Side-chain swaps in a nanobody against the bacterial molecular chaperone Tir

Target sequence: MEMFDGFISAIASEFKIRFHKDMQGSYTTNIEFDNNRSQEVLITLSKDEAGDRIINYYSIVGRLRKDLAELYKYCLQLNTTLDYGALALLDDTLILRNSILLRDCDPVRFMKSLSFIAAKADELEEVLIKENIY

Starting nanobody: QVQLQESGGGLVQAGGSLRLSCAASGTDDVVQRFGWYRQAPGKERELVAGIDLLGIPTYADSVKSRFTISRDNAKNTVYLQMNSLKPEDTAVYYCAARVSSSYYTDYWGQGTQVTVSS

Predicted complex (target, then binder):
């Protein structure tokens, strides 16, 4: 708990980013882009099978309204091009997510991947969800 | 406008079990997070359990190992399995949800009464 909160605090101070901690102990942040767009990233702590603490962070791309094999294939193929994270489907909800061991986490590395996750999720929401290409 | 409807409350003897359900309707947005909260007479509302979109749960210490939270994303529904109930679990249980378009704002249900008798 304190190590995770301390890490988030360090990120907030170093990168001048605001995080909101909910009553459940998870964090959210809103990443702003130059075009007045923004994208929320959710940050949650869990334990792996060995009991090691994992930072999970993800951004919601959107809810898919169609069950299309071609769309799922496209998303899997997109994963090979992503610098950080991976697209995942939770029932009909498409997310872009990453995870890292808390003890291995470096603030600069974390922020690069978090920023990428936010920007890519925003881009894909526009292309895949709002433009309804699939 | 998001609407939350709790069900499954009632009267149960100590040591018994109840399963609460809460369905979110009135939105096409993704429910990012569900929470169950409770409020006993004369006490402040407290978090009982929460679950995020990834299915990662959070529990209050007082209910760990006895309660299990789960969700069905396709149905926009959260569940709370309450085992080994104690009289001190007696409260009104509220469902809360945050959807993708609401930033930090939660929507709340009307609550369902859980009464545990000795």
């Amino acid at each position: 708990m304190e190590m995770f909160d301390g890490f988030i605090s360090a990120i907030a101070s170093e990168f001048k980013i605001r995080f909101h901690k909910d009553m459940q102990g998870s964090y959210t942040t809103n990443i702003e882009f130059d075009n007045n767009r923004s994208q929320e990233v959710l940050i949650t702590l869990s334990k792996d099978e060995a009991g090691d603490r994992i930072i999970n962070y993800y951004s919601i791309v959107g809810r898919l309204r169609k069950d299309l094999a071609e769309l799922y294939k496209y998303c899997l193929q997109l994963n090979t091009t992503l610098d950080y994270g991976a697209l995942a489907l939770l029932d009909d909800t498409l997310i872009l997510r990453n995870s890292i061991l808390l003890r291995d986490c470096d603030p600069v590395r974390f922020m690069k991947s978090l920023s990428f996750i936010a920007a890519k999720a925003d881009e894909l929401e526009e292309v895949l969800i709002k433009e309804n290409i699939y | 406008q998001v609407q939350l409807q709790e069900s499954g409350g009632g009267l149960v003897q100590a040591g018994g079990s109840l399963r609460l359900s809460c369905a979110a309707s009135g939105t096409d947005d993704v429910v990012q997070r569900f929470g169950w909260y409770r409020q006993a007479p004369g006490k402040e509302r407290e978090l009982v359990a929460g679950i995020d979109l990834l299915g990662i749960p959070t529990y209050a210490d007082s209910v760990k190992s006895r309660f299990t939270i789960s969700r069905d994303n396709a149905k926009n529904t959260v569940y709370l399995q309450m085992n080994s109930l104690k009289p001190e679990d007696t409260a009104v249980y509220y469902c809360a949800a945050r959807v993708s378009s609401s930033y930090y704002t939660d929507y709340w249900g009307q609550g369902t009464q859980v009464t545990v008798s000795s």

The site was mainly a face of the target's β-strands. Nanobody CDR2 lay against a largely hydrophobic patch formed by target Y58, I60 and L90, with T44, S46 and N56 alongside. CDR1 reached target D22, Q24, E40, L42 and R65, and CDR3 touched target H20. Both chains are numbered sequentially, with no antibody numbering scheme, and every swap is in the nanobody. All structures and binding effects here were computed, and nothing was measured.

Mutant 1. D28Q/L54V reduced predicted binding relative to the starting design. D28 had formed a salt bridge with target R65, and L54 had rested against target N56 and Y58. Glutamine lacks the charge and valine has less reach, so either could have been responsible. The mutant could not be placed reliably on the target, leaving its contacts unknown.

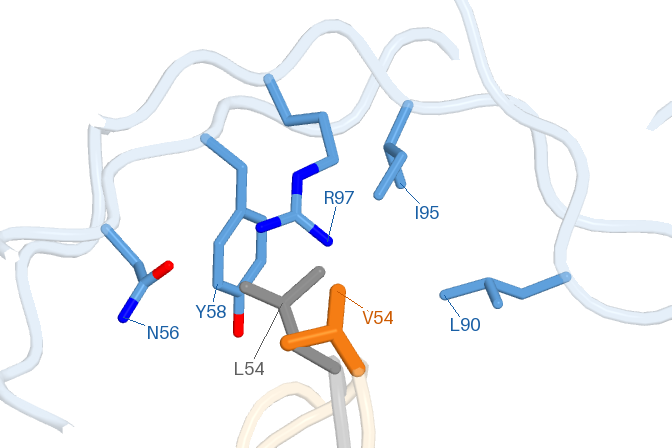
L54V beside target N56, Y58 and L90, with the old side chain in gray, the new one in orange and target residues in blue. These views use one predicted model apiece and draw its polar contacts as dashes; the text follows the consensus of the predictions, so the two can differ.

Mutant 2. V30I/D52N/L53D/Y103N was predicted to bind far more weakly, with no dependable binding geometry. V30 had touched target I60 and T93, D52 had hydrogen-bonded to target T44, and Y103 had been peripheral. My main suspect was L53D, which put a charge where leucine had nestled against target Y58, I60 and L90, though the four swaps could not be separated.

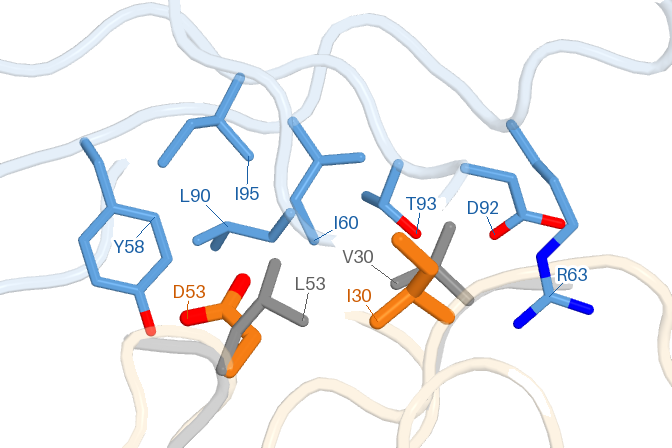
L53D and V30I, laid onto the earlier design's pose, near target Y58, I60, L90 and T93.

Mutant 3. G35V alone was expected to reduce affinity sharply. G35 had only grazed target Q24, so there was little contact to lose, yet the valine version found no convincing fit. A branched side chain may have crowded this spot or disturbed the nanobody's own packing.

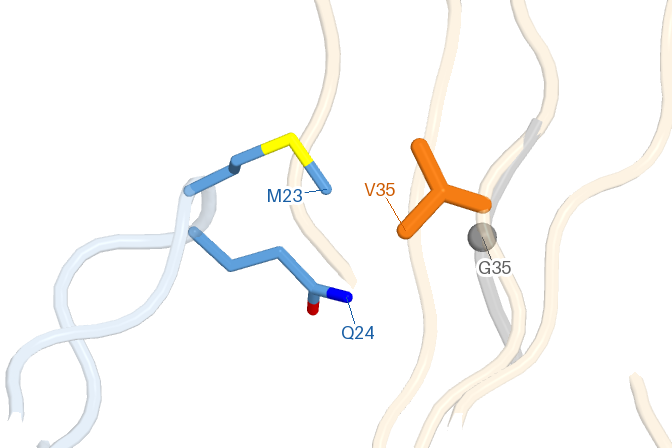
G35V near target M23 and Q24.

Mutant 4. With D28L/T58P/Y103W/Y104W, predicted binding was greatly reduced, and the complex was too uncertain to read. Leucine could not keep D28's salt bridge to target R65, and proline lacked the hydroxyl with which T58 had bonded to the backbone of target Q24. The tryptophans also added bulk where Y104 had met target H20. Any of these could have contributed.

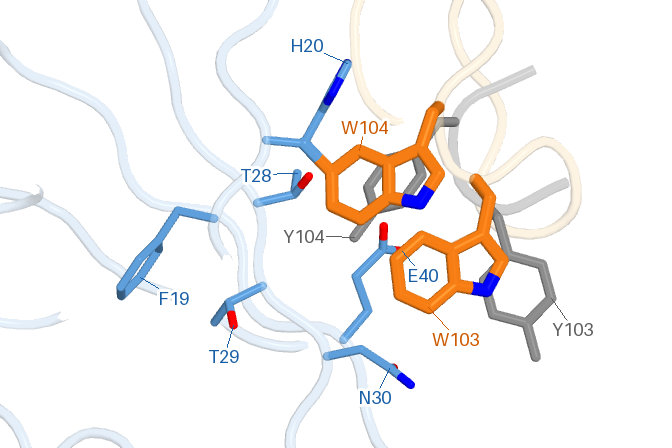
Y103W and Y104W near target H20, T28, N30 and E40.

Mutant 5. I56M was predicted to bind much more weakly. I56 had lain against target T44 and S46, and no trustworthy arrangement emerged with methionine. Since both are hydrophobic, I inferred that shape mattered, with a compact, β-branched side chain suiting this surface better than a long, flexible one.

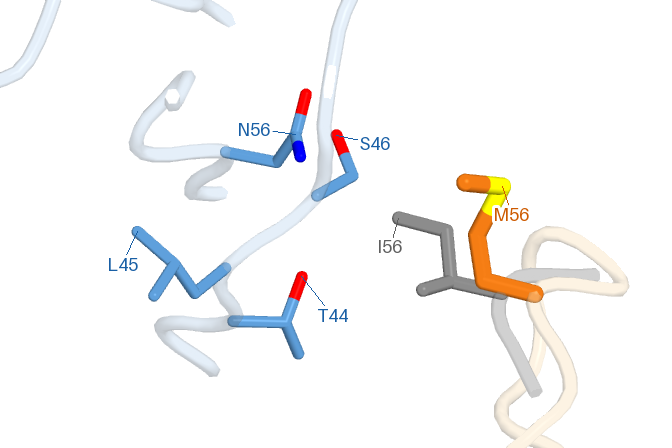
I56M beside target T44, S46 and N56.

Mutant 6. L54I/S100R greatly improved predicted binding and became the running best. I54 kept leucine's contacts with target N56 and Y58. Where S100 had made no lasting contact, arginine leaned on target I60 and formed a salt bridge with target E125, a good use of its long stem and charged tip. Nanobody D52 also gained a hydrogen bond to target Y58. Arginine looked the likelier contributor, but it was not tested alone.

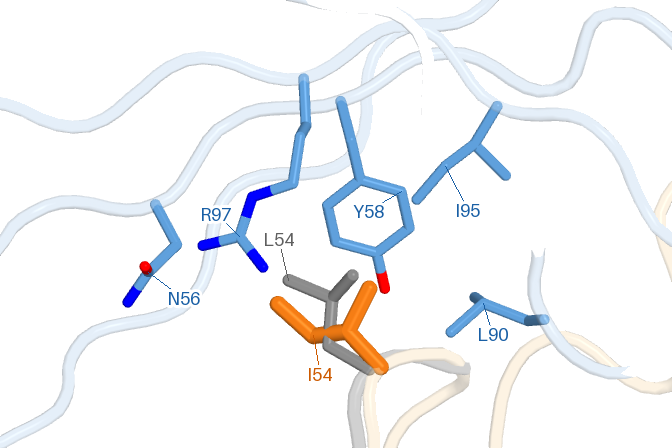
L54I beside target N56, Y58 and L90.

Mutant 7. G35L/L53Q/I54L/Y104L was expected to lower affinity substantially, and its placement was unreliable. Leucine at 54 had worked in the starting design, while Y104L changed the contact with target H20. More suspicious were the added bulk at 35, given mutant 3, and a polar glutamine facing target Y58, I60 and L90.

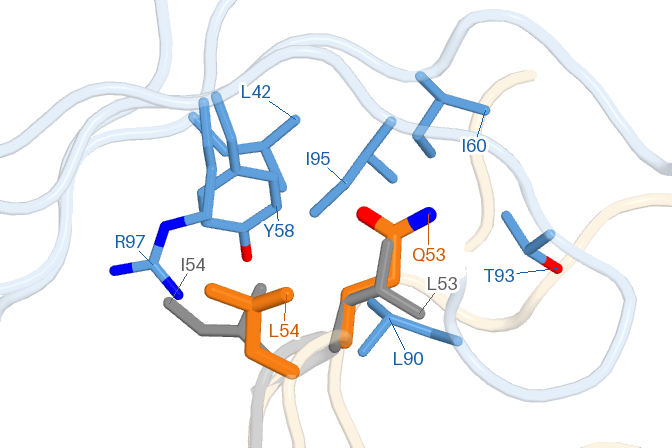
I54L and L53Q, laid onto the earlier design's pose, near target Y58, I60 and L90.

Mutant 8. For D52L/I56M, predicted binding fell steeply and no credible complex was obtained. Leucine could not supply D52's hydrogen bonds to target T44 and Y58, and methionine replaced an isoleucine seated against target T44, S46 and N56. I56M had already been damaging alone, so this said little about D52L itself.

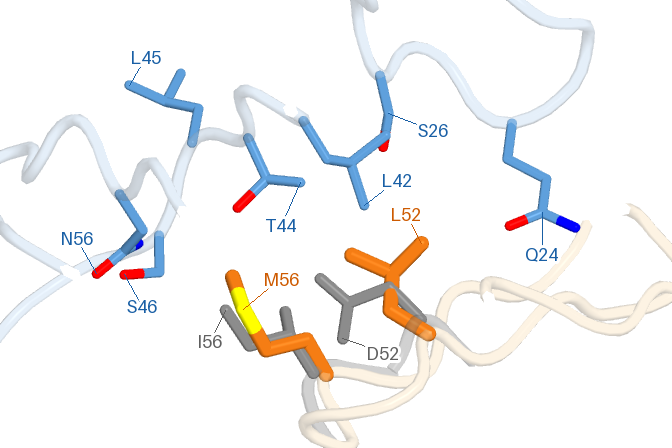
I56M and D52L near target T44, S46 and N56.

Mutant 9. Y104N left predicted binding essentially unchanged. Asparagine still touched target H20 and added a hydrogen bond to target T28. The aromatic ring therefore seemed dispensable, although the new bond brought no net gain. The running best kept its tyrosine.

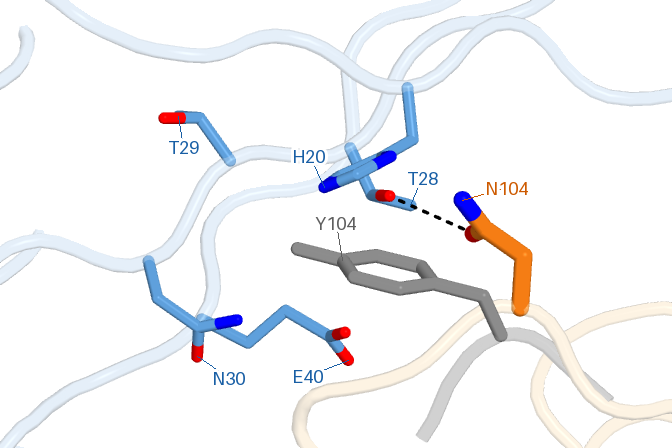
Y104N near target H20, T28 and N30.

Mutant 10. I51T/R100Y was predicted to bind far more weakly. Position 51 only brushed target Q24, before and after. Y100 still touched target I60, and it met E40 and hydrogen-bonded to Q39, but the salt bridge to E125 was gone. Nanobody D52 also lost its bonds to target T44 and Y58. Losing the charge was a plausible cause, though I51T may have unsettled neighboring D52.

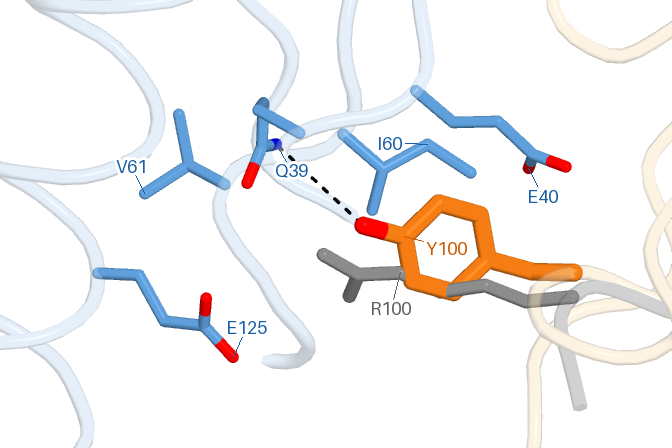
R100Y among target Q39, E40, I60 and E125.

Mutant 11. S101N improved predicted binding and was carried forward. Serine had made no persistent contact, asparagine only just reached target E40, and nanobody R98 actually lost a salt bridge to that glutamate. The contacts did not explain the gain.

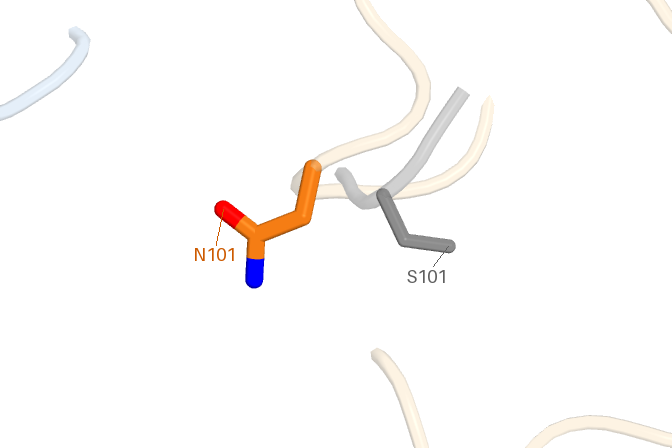
S101N, with no target residue close enough to be drawn.

Mutant 12. V30I/Q32V/R33L/T58V was expected to enhance affinity, and all four swaps joined the running best. I30 kept target I60 and T93 but no longer touched R63. V32 stayed on target L42 without glutamine's hydrogen bond to E40, and L33 stayed on target D22 without arginine's salt bridge. Position 58 remained marginal. Elsewhere, the N101 backbone bonded to target E40 and Y104 to target N30, while framework N73 and A74 lost contacts with target D91. Hydrophobic packing in CDR1, together with the new CDR3 bonds, apparently outweighed the losses.

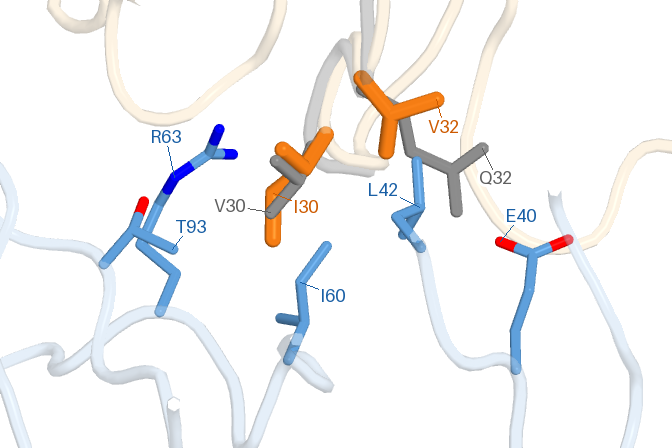
V30I and Q32V near target E40, L42, I60 and T93.

Mutant 13. L33F/L53S/R100I/D106S reduced predicted binding severely, leaving no well-defined complex. Serine was small and polar for L53's patch on target Y58, I60 and L90, and isoleucine could not pair with target E125 as R100 had. These seemed likelier causes than extra bulk beside target D22 at 33, or the change at 106, which had hardly reached target M23.

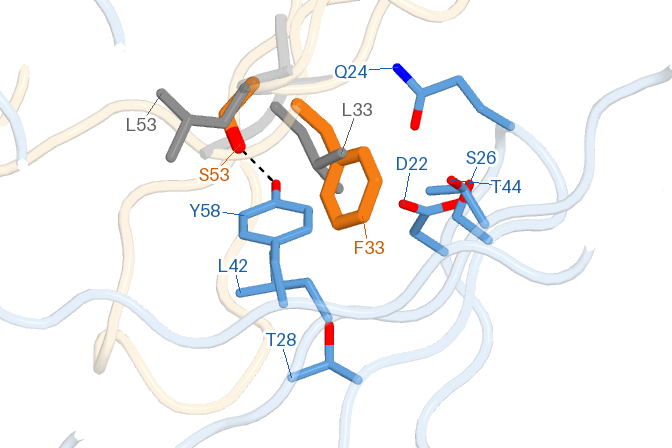
L53S and L33F near target D22, Q24, L42 and Y58.

Mutant 14. With I56V/D106Y, predicted binding was about the same, so neither swap was kept. The shorter valine held on to target S46 but lost T44 and N56. Y106 reached much further than aspartate, lying against target D22 and M23 and bonding to the M23 backbone. Nanobody R98 gained contact with target T28, while F34 lost its backbone bond to target Q24. Gains and losses may have cancelled.

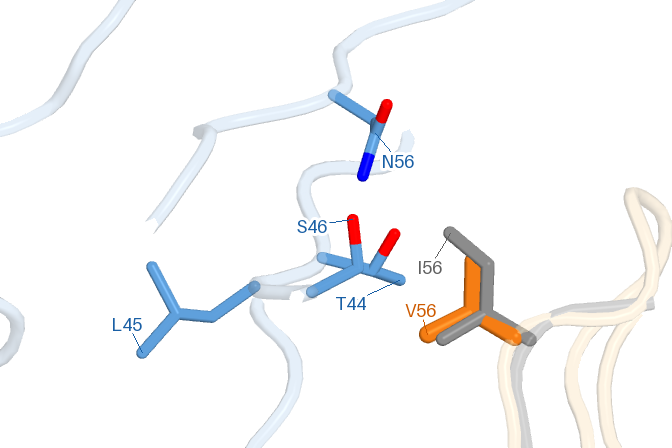
I56V beside target T44, S46 and N56.

Mutant 15. D29R/Y103P/Y104G/D106Y was predicted to bind more tightly and became the running best. Position 29 stayed at the fringe of target R63. G104 gave up tyrosine's contacts with target H20, T28 and N30, but P103 took over H20 and T28, suggesting a rearranged loop. Y106 rested on target M23 and hydrogen-bonded to its backbone and to D22. Nanobody R98 regained its salt bridge to target E40, and R100 bonded to the target I60 backbone, while the I30 contact with target T93 and the F34 bond to target Q24 were lost. No single swap could be credited.

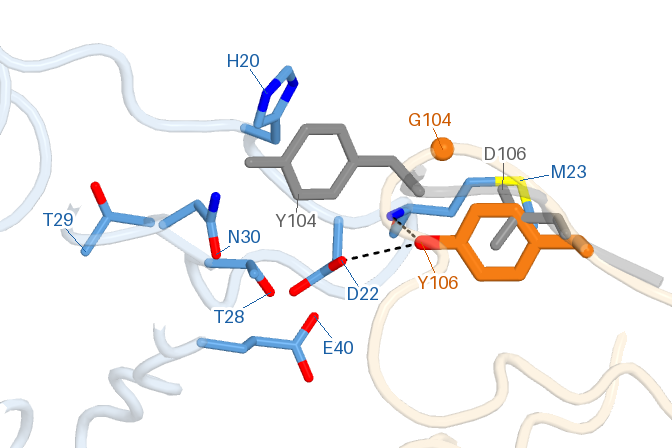
Y104G and D106Y near target H20, D22, M23 and T28.

Mutant 16. I56M/R98Y/R100F/P103L was expected to reduce affinity heavily. The nanobody shifted on the target, and M56 left target T44, S46 and N56 for a backbone bond to Q24. Y98 hydrogen-bonded to target E40, and F100 lay against target Q39, E40, L42 and I60, but the arginines' salt bridges to D22, E40 and E125 disappeared. L103 moved from target H20 and T28 to N30 and E40. The new contacts apparently could not offset the lost charges and the already unfavorable methionine.

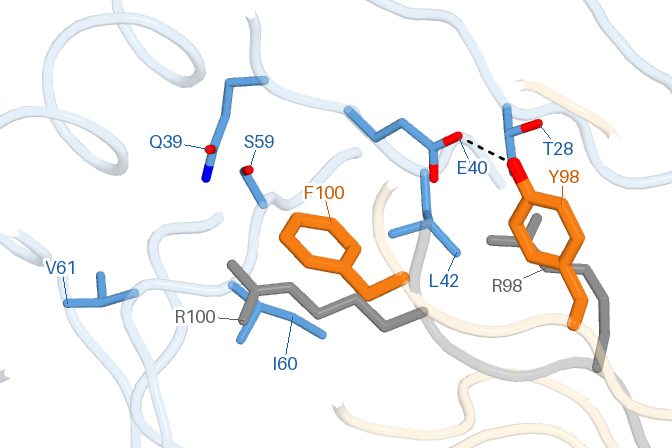
R100F and R98Y near target Q39, E40, L42 and I60.

The best design overall was mutant 15, which carried D29R/V30I/Q32V/R33L/L54I/T58V/S100R/S101N/Y103P/Y104G/D106Y. It had a confidently modelled interface and was predicted to bind far more tightly than the start.

Final nanobody: QVQLQESGGGLVQAGGSLRLSCAASGTDRIVVLFGWYRQAPGKERELVAGIDLIGIPVYADSVKSRFTISRDNAKNTVYLQMNSLKPEDTAVYYCAARVRNSPGTYYWGQGTQVTVSS

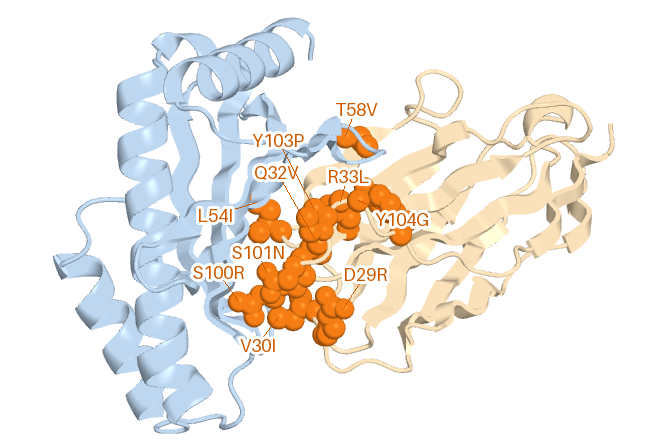
The whole final complex, with the target in pale blue, the nanobody in pale orange and side chains that differ from the start as orange spheres.

Taken together, the predictions favored aliphatic side chains over the target's strands: L53 on target Y58, I60 and L90, I54 on N56 and Y58, and I30 and V32 on I60 and L42. Position 56 suited a β-branched residue against target T44 and S46, and D52 supplied hydrogen bonds to target T44 and Y58. The target's acidic residues were best met by arginines, R98 for D22 and E40 and R100 for E125. P103 covered target H20 and T28 and Y106 covered M23, while position 104 needed no aromatic ring.

The clearest things to avoid were methionine at 56 and valine in place of G35, each of which greatly reduced predicted binding alone. Polar residues at 53, replacing D52 or D28, and trading either CDR3 arginine for an uncharged side chain were also disfavored, although that evidence came only from mutants with several swaps.